Nanobody substitutions against a Ruminococcus ERCC4 domain-containing protein

The target is an ERCC4 domain-containing protein from Ruminococcus, possibly a single domain of it: MKTVRCTKLSNNDEKKDFMKKVTILVDTREQQNSHITEVFSNLGIMFKSQKLDFGDYSFIVDGKDFSRSCVVERKADINEVYGNVTSDRERIEKELDTISRNAQQCTFMLEKCSGWEHLKGFELSEMQAGKQGRKVCNIGATVYSTLQAWRCGNRYSFSVEFVPETNRSALKILEVFFWYYHNYKKQTAPRR

The starting nanobody, numbered sequentially along the chain, is: QVQLVESGGGLVQAGGSLRLSCAASRSLSDFDFVGWYRQAPGKQRELVADILSGGLTTYADSVKGRFTIARDNAKNTAYLQMNSLKPEDTAVYYCNALRVLFGGENLWGQGTQVTVSS

Backbone model:
């Protein structure tokens, strides 16, 4: 009996095909993201503004809208996340609950952060501390503990990606969507 | 295998200029970013400048207006023109070529020393 195996495109060919077909959805409320949209434009990636039910970025490929399945939530820096986990917590937890009940994948993309160790150790810079009275302590520890409590205990479903250089954010978004769509195709491909 | 080779480093007095070159054994257009990082002793490696395949450039704030990145596709080479050099520009400068999507490639040169004397 002959077995028909799926023929796998080369990495470059599949990447090129995805980049030609994808339209990136940018939520209508997303602001201060020109460093992202300029990169999409320079690479010839189609994008458009669209109101998303949740998340900041999603995508369409071959007429299929993934905005309720796979989203990226952008955080501009650690201070934004600190505000989310403190003063804005109720709103963010409601959004996370909605995402967890609807999307297969939510990625928190944290810009200007190089990883978990950078995050855990984050405090205000000496310049910022001088301007704000330095007594805001444990910012990184608070953010770290809250993100871990949210994502590791099955409370909410999301992953965290770090982008230390913000001119890389557009490519991180494309990478997340590429791999999601790659797996989507495998799950929906005919089997013999 | 793809290699990146830097050249053009050296010792220069403050206010002087240097031009770094990064020659690649493969087309630089295969990469999403080509650029330069630097690392001073005891410090983290930092982005200096890069150029996207479509021509968009990015510069660190500390070098804006003094440094210019360019690429010459015919010679398969990237350049970093460094003007008005300061002692704080002293570092090892690394060429980097980065392809992010689908398996990714992140290639580094061996580095070239730039020393700016006061």
């Amino acid at each position: 009996m002959k077995t028909v195996r799926c023929t796998k495109l080369s990495n470059n060919d599949e990447k090129k095909d995805f980049m030609k077909k994808v339209t990136i959805l940018v939520d209508t409320r997303e602001q201060q993201n020109s460093h992202i949209t300029e990169v999409f434009s320079n690479l010839g990636i189609m994008f458009k503004s669209q109101k998303l039910d949740f998340g900041d970025y999603s995508f369409i490929v071959d007429g299929k809208d993934f905005s309720r399945s796979c989203v990226v939530e952008r955080k501009a820096d650690i201070n934004e996340v600190y505000g989310n986990v403190t003063s804005d917590r109720e709103r963010i937890e409601k959004e996370l609950d909605t995402i967890s009940r609807n999307a297969q994948q939510c990625t928190f993309m944290l810009e200007k952060c190089s990883g978990w160790e950078h995050l855990k150790g984050f405090e205000l810079s000496e310049m910022q501390a001088g301007k704000q009275g330095r007594k805001v302590c444990n910012i990184g520890a608070t953010v770290y503990s809250t993100l871990q409590a949210w994502r590791c205990g099955n409370r909410y479903s999301f992953s965290v990606e770090f982008v230390p250089e913000t001119n890389r954010s557009a490519l991180k978004i494309l990478e997340v969507f590429f791999w999601y769509y790659h797996n989507y195709k495998k799950q929906t491909a005919p089997r013999r | 295998q793809v290699q990146l080779v830097e050249s053009g480093g050296g010792l220069v007095q403050a206010g002087g200029s240097l031009r770094l070159s990064c020659a690649a054994s493969r087309s630089l257009s295969d990469f999403d970013f080509v650029g330069w990082y630097r690392q001073a002793p005891g410090k983290q490696r930092e982005l200096v400048a890069d150029i996207l395949s479509g021509g968009l450039t990015t510069y660190a704030d500390s070098v804006k207006g003094r440094f210019t990145i360019a690429r010459d596709n015919a010679k398969n080479t990237a350049y970093l023109q460094m003007n008005s050099l300061k002692p704080e520009d002293t570092a090892v400068y690394y060429c980097n070529a980065l392809r992010v999507l689908f398996g990714g490639e992140n290639l580094w040169g061996q580095g070239t020393q730039v020393t700016v004397s006061s």

Every structure and binding outcome here comes from prediction, and none is measured.

Q: What do p.Asp50Gly in CDR2 and p.Leu98Phe in CDR3 do to the nanobody?

A: Computed binding goes down sharply, and the variant has no reliable pose. In the parent sequence, Asp50 hydrogen-bonds to target Asn167 and forms a salt bridge with target Arg168, against which Leu98 also rests. Glycine cannot supply either polar interaction, a plausible cost, though the bulkier Phe98 may contribute.

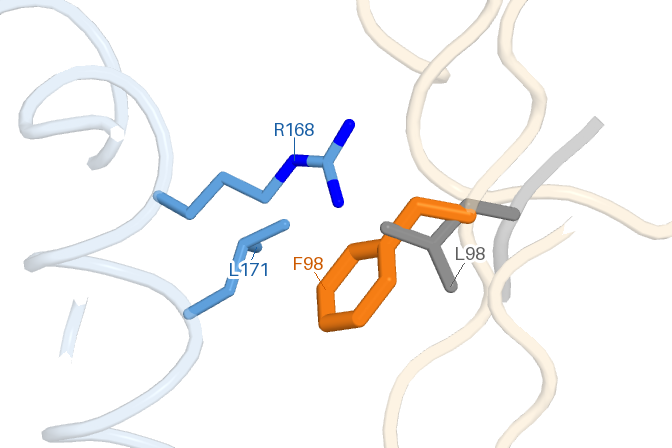
Close-up of p.Leu98Phe beside target Arg168 and Leu171, with the old side chain gray, the new one orange and target residues blue. Each close-up shows one of several predicted models, with close polar atoms joined by dashes; the discussion ignores those that don't recur across predictions.

Q: How does p.Asp32Asn in CDR1 fare alongside p.Leu52Thr in CDR2?

A: Predicted binding is weaker, and the pose is uncertain. Asp32 pairs with target Lys15 and touches Leu171, while Leu52 lies against target Val39, Asn42 and Leu43. Asparagine removes a charge and threonine offers less hydrophobic surface, so either could be responsible.

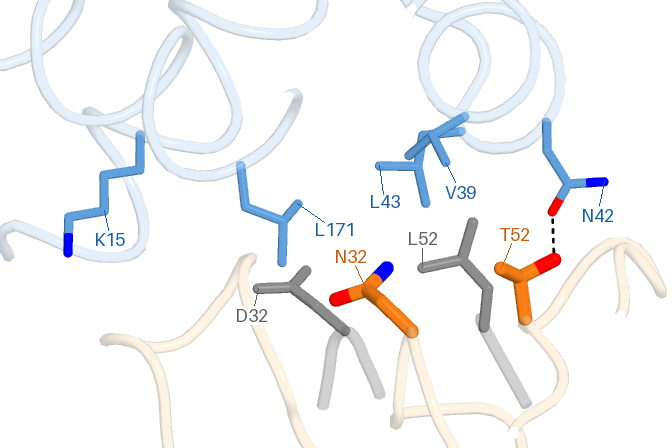
The p.Leu52Thr and p.Asp32Asn sites with target Lys15, Val39, Asn42, Leu43 and Leu171.

Q: What about p.Leu56Lys in CDR2 with p.Phe102Trp in CDR3?

A: The calculation strongly disfavors the pair and cannot place the nanobody with confidence. Leu56 normally covers target Glu38, Val39 and Asn42, and Phe102 sits among target Asn11, Glu14, Lys15, Phe178 and Trp179. Lysine may suit the nonpolar Val39 poorly despite the nearby glutamate, and tryptophan may need too much room.

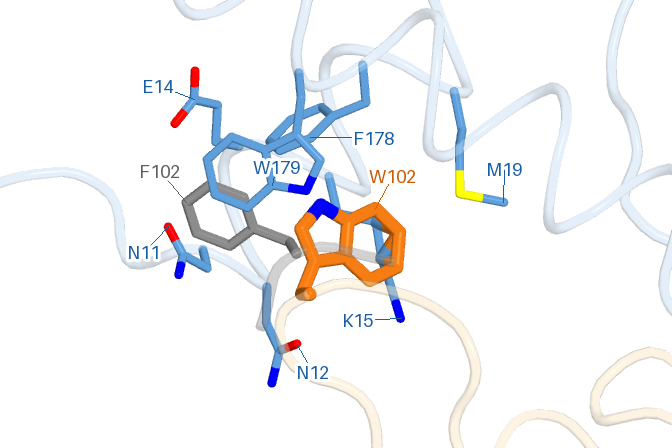
The p.Phe102Trp site with target residues including Asn11, Lys15, Phe178 and Trp179.

Q: What follows from p.Leu52Phe and p.Phe102Lys?

A: A large predicted loss, with no dependable pose. A rigid ring replaces the leucine that fits against target Val39 and Leu43, and a positive charge replaces the ring beside target Lys15. Crowding and charge repulsion are both possible explanations.

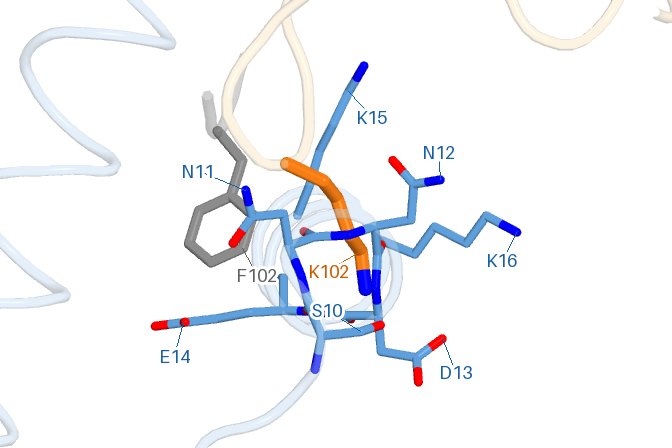
The p.Phe102Lys variant laid onto the parent's pose, near target Asn11, Glu14, Lys15 and Lys16.

Q: How do the CDR3 substitutions p.Leu98Arg and p.Gly103Thr compare with the parent sequence?

A: The variant scores below it, and its placement is unresolved. Leu98 touches target Arg168, so arginine here would probably bring like charges together. Gly103 only grazes target Trp179, but threonine could restrict the loop's shape.

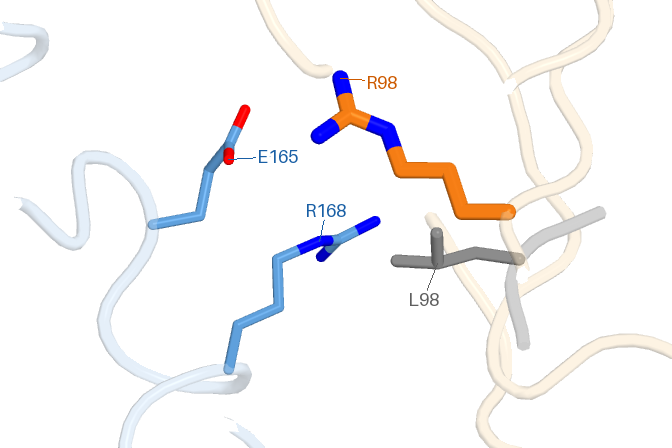
The p.Leu98Arg site with target Glu165 and Arg168.

Q: What happens with p.Gly55Glu and p.Leu56Ile, neighbors in CDR2?

A: Predicted binding is much weaker, and no trustworthy pose emerges. Gly55 only brushes target Asn42, so its value may lie in backbone freedom. Glutamate also adds negative charge near target Glu38, and isoleucine branches closer to the backbone than leucine, perhaps altering the fit against target Val39. The starting design remains the parent sequence.

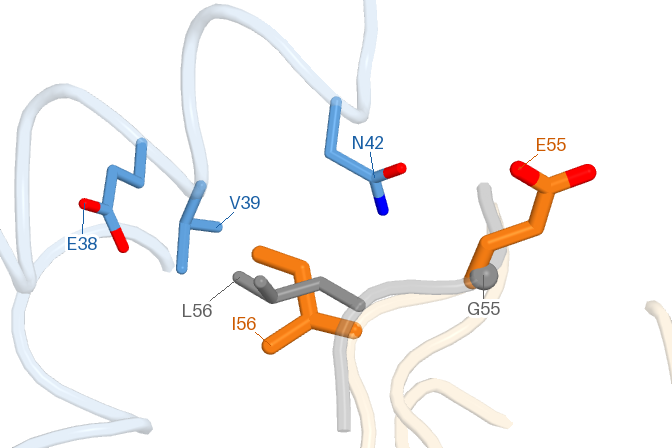
The p.Leu56Ile and p.Gly55Glu sites with target Glu38, Val39 and Asn42.

Q: What is the effect of p.Gly54Lys in CDR2 with p.Gly103Asp in CDR3?

A: Computed binding goes up, and both substitutions enter the parent sequence. Lys54 keeps the backbone hydrogen bond that glycine makes to target Asn42 and adds packing against that residue. The pose shifts, taking position 103 from target Trp179 to light contact with target Leu9, Ser10 and Asn12.

Nanobody Asp32 trades target Lys15 and Leu171 for Leu43, Phe102 gains target Asn12, and Phe33 loses its packing on target Asn167. With so much moving, neither substitution can take the credit alone.

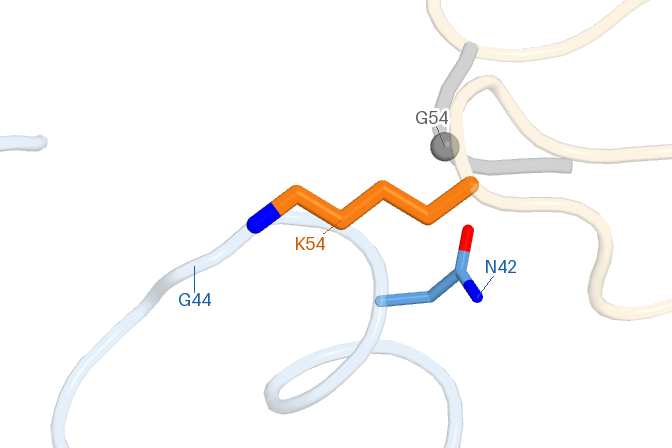
The p.Gly54Lys site with target Asn42 and Gly44.

Q: What comes of p.Phe33Tyr in CDR1 together with p.Leu98Glu?

A: A predicted gain, so both are carried forward. Tyr33 preserves the ring's contact with target Arg168 and Leu171 and adds a hydrogen bond to the backbone of target Asn167. Glu98 turns simple packing on Arg168 into a salt bridge. Nearby, nanobody Thr58 picks up a hydrogen bond to Asn167, while framework Tyr37 loses one to Arg168.

Both new side chains appear to complement this polar stretch of target helix. An acid at 98 also makes sense of the earlier results with phenylalanine and arginine, although no variant isolates that position.

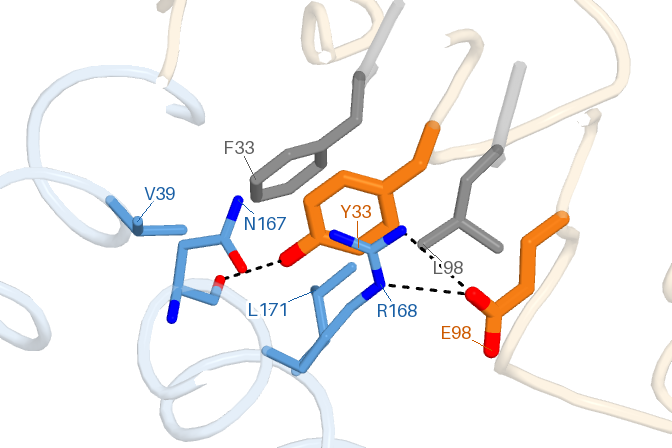
The p.Phe33Tyr and p.Leu98Glu sites with target Val39, Asn167, Arg168 and Leu171.

Q: How does p.Asp32Asn fare when combined with the reversion p.Lys54Gly?

A: The variant scores far below the parent sequence. In the current parent's model, Asp32 again reaches target Lys15 and Leu171, whereas Asn32 touches target Leu43 instead. Gly54 makes a backbone hydrogen bond to target Asn42 but lacks lysine's packing on Asn42 and Leu43. Contact with target Glu175 also passes from nanobody Leu101 to Phe102. The lost charge and lost packing may both matter, though the Asp32 salt bridge comes and goes between models.

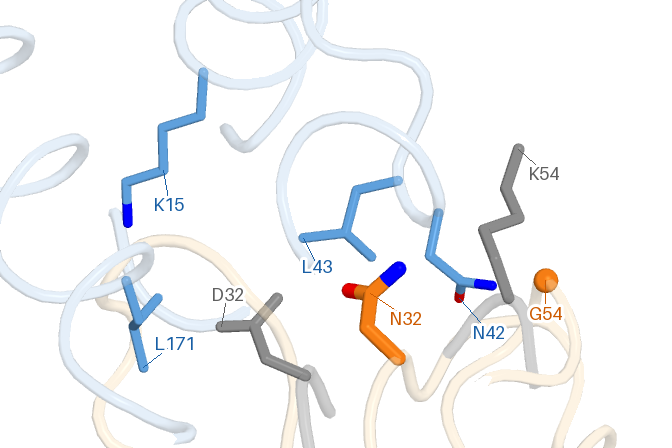
The p.Asp32Asn and p.Lys54Gly sites with target Lys15, Asn42, Leu43 and Leu171.

Q: And the reversion p.Tyr33Phe with p.Leu52Ser?

A: Computed binding drops steeply, leaving the pose in doubt. Phenylalanine lacks the hydroxyl that reaches the backbone of target Asn167, and serine is a small, polar replacement for a leucine resting on target Val39. Earlier designs dock with Phe33, which casts some suspicion on Ser52 without proving it responsible.

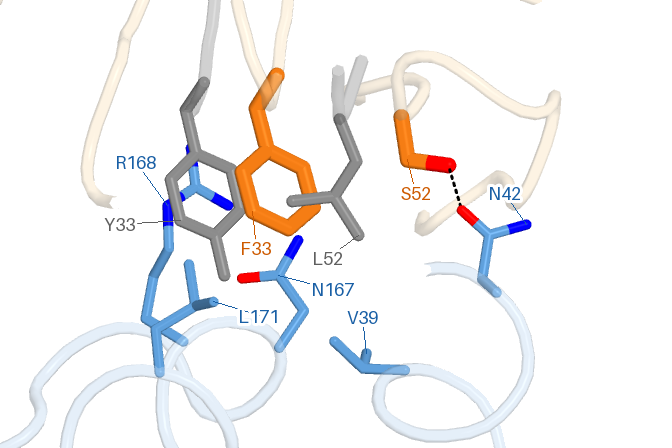
The p.Tyr33Phe and p.Leu52Ser sites with target Val39, Asn42, Asn167, Arg168 and Leu171.

Q: What does p.Phe102Leu do by itself?

A: It is disfavored by the calculation. Phe102 contacts target Asn11, Asn12, Lys15 and Phe178. Leucine keeps Asn12, touches Lys16 and makes a backbone hydrogen bond to Lys15, but no longer reaches Asn11 or Phe178. Its nanobody neighbor Leu101 leaves target Lys15 and Glu175 for Leu43. The size and flat shape of phenylalanine probably help seat this loop.

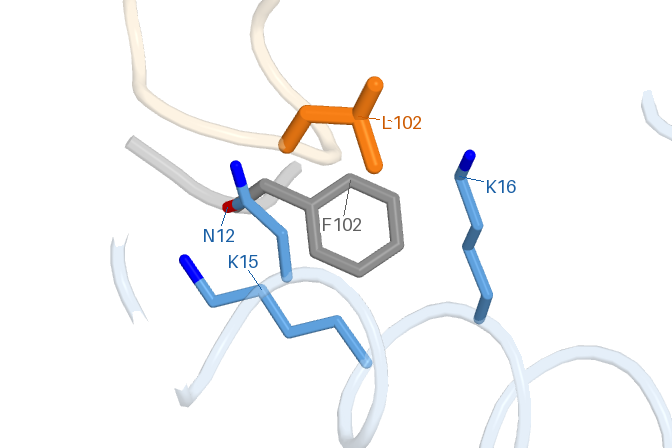
The p.Phe102Leu site with target Asn12, Lys15 and Lys16, the old binder laid onto the new pose.

Q: Where do p.Leu52Pro and p.Thr58Phe, both in CDR2, lead?

A: To much weaker predicted binding, without a convincing pose. Proline constrains the backbone where leucine meets target Val39. Phenylalanine cannot reproduce the hydrogen bond from Thr58 to target Asn167 and takes up far more space. Either change could unsettle the interface.

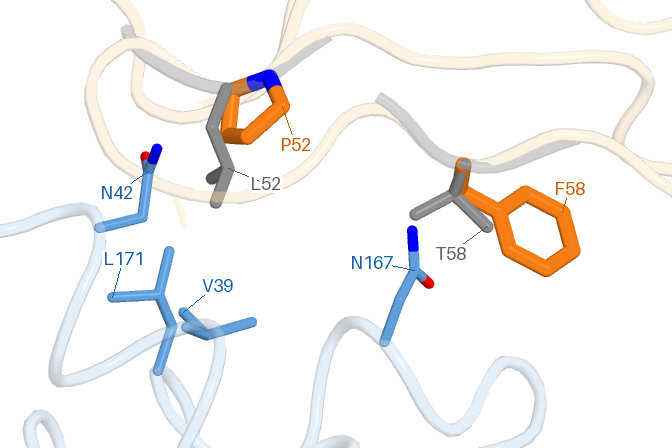
The p.Leu52Pro and p.Thr58Phe variant laid onto the parent's pose, with target Val39, Asn42, Asn167 and Leu171.

Q: What does the single CDR3 substitution p.Leu101Phe do?

A: Predicted binding is stronger, and Phe101 joins the parent sequence. Leucine touches target Lys15 and Glu175. Phenylalanine keeps both, extends to target Met19, Leu171, Leu174 and Phe178, and makes a backbone hydrogen bond to Lys15. The ring seems to fill a largely hydrophobic hollow between helices that leucine leaves partly empty. Its neighbors engage further too: Phe102 reaches target Met19, and Asp103 forms hydrogen bonds with target Asn11 and Asn12.

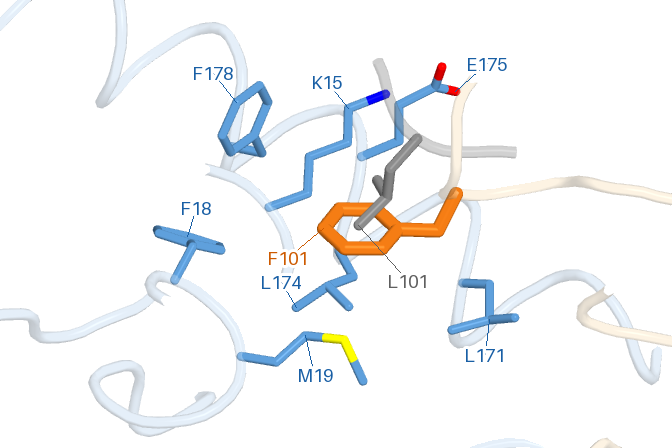
The p.Leu101Phe site with target Lys15, Phe18, Met19, Leu171, Leu174, Glu175 and Phe178.

Q: How does p.Leu52Ser behave alongside p.Lys54Asp?

A: The predicted loss is large. Leu52 lies against target Val39, Asn42 and Leu43, but serine holds no lasting contact. Asp54 still touches Asn42, yet loses the backbone hydrogen bond and the reach to Leu43. Farther away, nanobody Thr58, Phe101 and Asp103 give up contacts with target Asn167, Leu171 and Asn11, respectively. Short polar side chains at these CDR2 positions may loosen the whole interface.

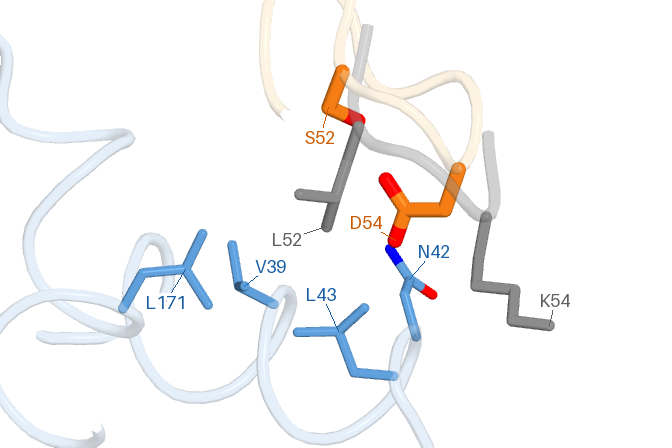
The p.Lys54Asp and p.Leu52Ser sites with target Val39, Asn42, Leu43 and Leu171.

Q: What results from p.Leu56Trp with p.Phe102Ile?

A: Computed binding goes down. Trp56 touches target His35 and Glu38, abandoning leucine's contacts with Val39 and Asn42. Nanobody Leu52 and Lys54 both lose target Leu43, while Asp32 moves onto it from target Leu171. Ile102 meets the same target residues as phenylalanine, namely Asn12, Lys15, Lys16 and Met19. The visible disruption centers on CDR2, but a poorer fit at 102 remains possible.

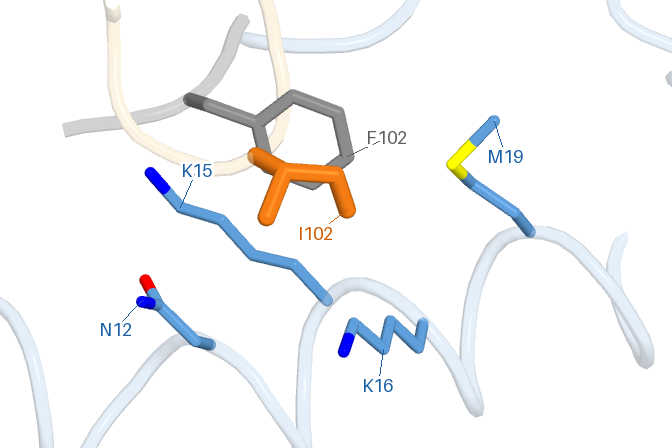
The p.Phe102Ile site with target Asn12, Lys15, Lys16 and Met19.

Q: What does p.Gly55Ala do alone?

A: It scores below the parent sequence. Glycine's faint contact with target Asn42 disappears, Lys54 loses target Leu43, and Phe101 loses target Leu171. Asp103 exchanges its hydrogen bond to target Asn11 for bonds to Ser10 and Asn12. Direct contacts at 55 explain little. The loop may need a backbone shape that glycine adopts easily, which would also fit the glutamate variant.

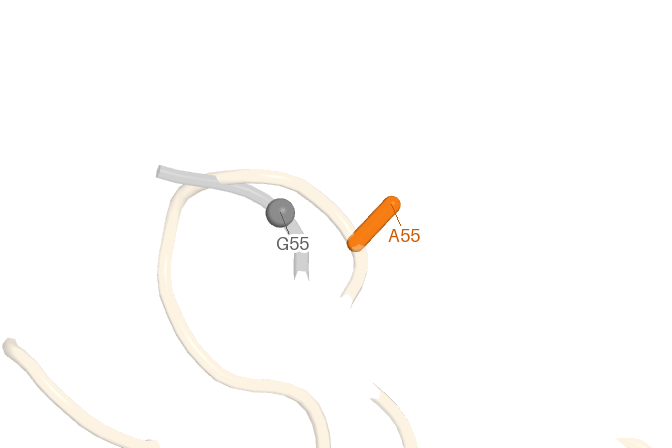
The p.Gly55Ala site, with no target residue close enough to be drawn.

The best design overall carries p.Phe33Tyr, p.Gly54Lys, p.Leu98Glu, p.Leu101Phe and p.Gly103Asp. Its predicted binding is far stronger than the starting nanobody's, and its interface is modelled with confidence.

Its sequence is: QVQLVESGGGLVQAGGSLRLSCAASRSLSDFDYVGWYRQAPGKQRELVADILSKGLTTYADSVKGRFTIARDNAKNTAYLQMNSLKPEDTAVYYCNAERVFFDGENLWGQGTQVTVSS

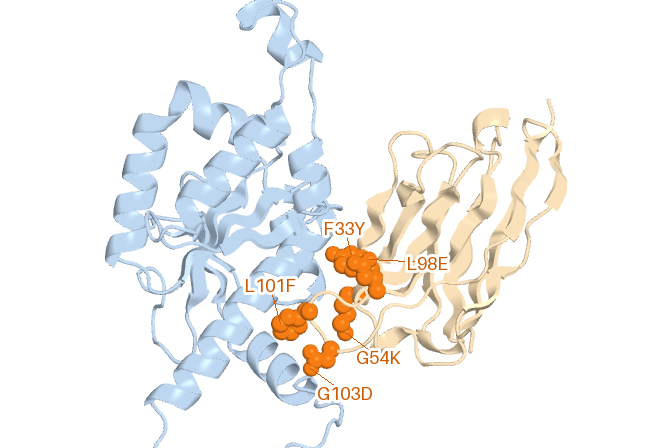
The whole final complex, with the target pale blue, the nanobody pale orange and side chains that differ from the start as orange spheres.

Q: What does this target want from a binder?

A: In CDR3, the predictions favor phenylalanine at 101, filling the hollow lined by target Met19, Leu171, Leu174 and Phe178, and at 102, against the helix bearing target Lys15. Single substitutions support both. Beside them, Asp103 hydrogen-bonds to target Asn11 and Asn12 and pairs with Lys15 in the final model.

Around target Asn167 and Arg168, the predictions favor acids at nanobody positions 50 and 98 and hydroxyl groups from Tyr33 and Thr58. Along target Val39, Asn42 and Leu43, they favor leucines at 52 and 56, a long lysine at 54 and glycine at 55. Apart from Gly55, these preferences rest on paired substitutions and are less certain.

The calculations advise against positive charge facing target Arg168, removing the acid at nanobody 32 or 50, resizing or reshaping the CDR2 leucines, adding a side chain at 55, and replacing Phe102 with a smaller, larger or charged residue.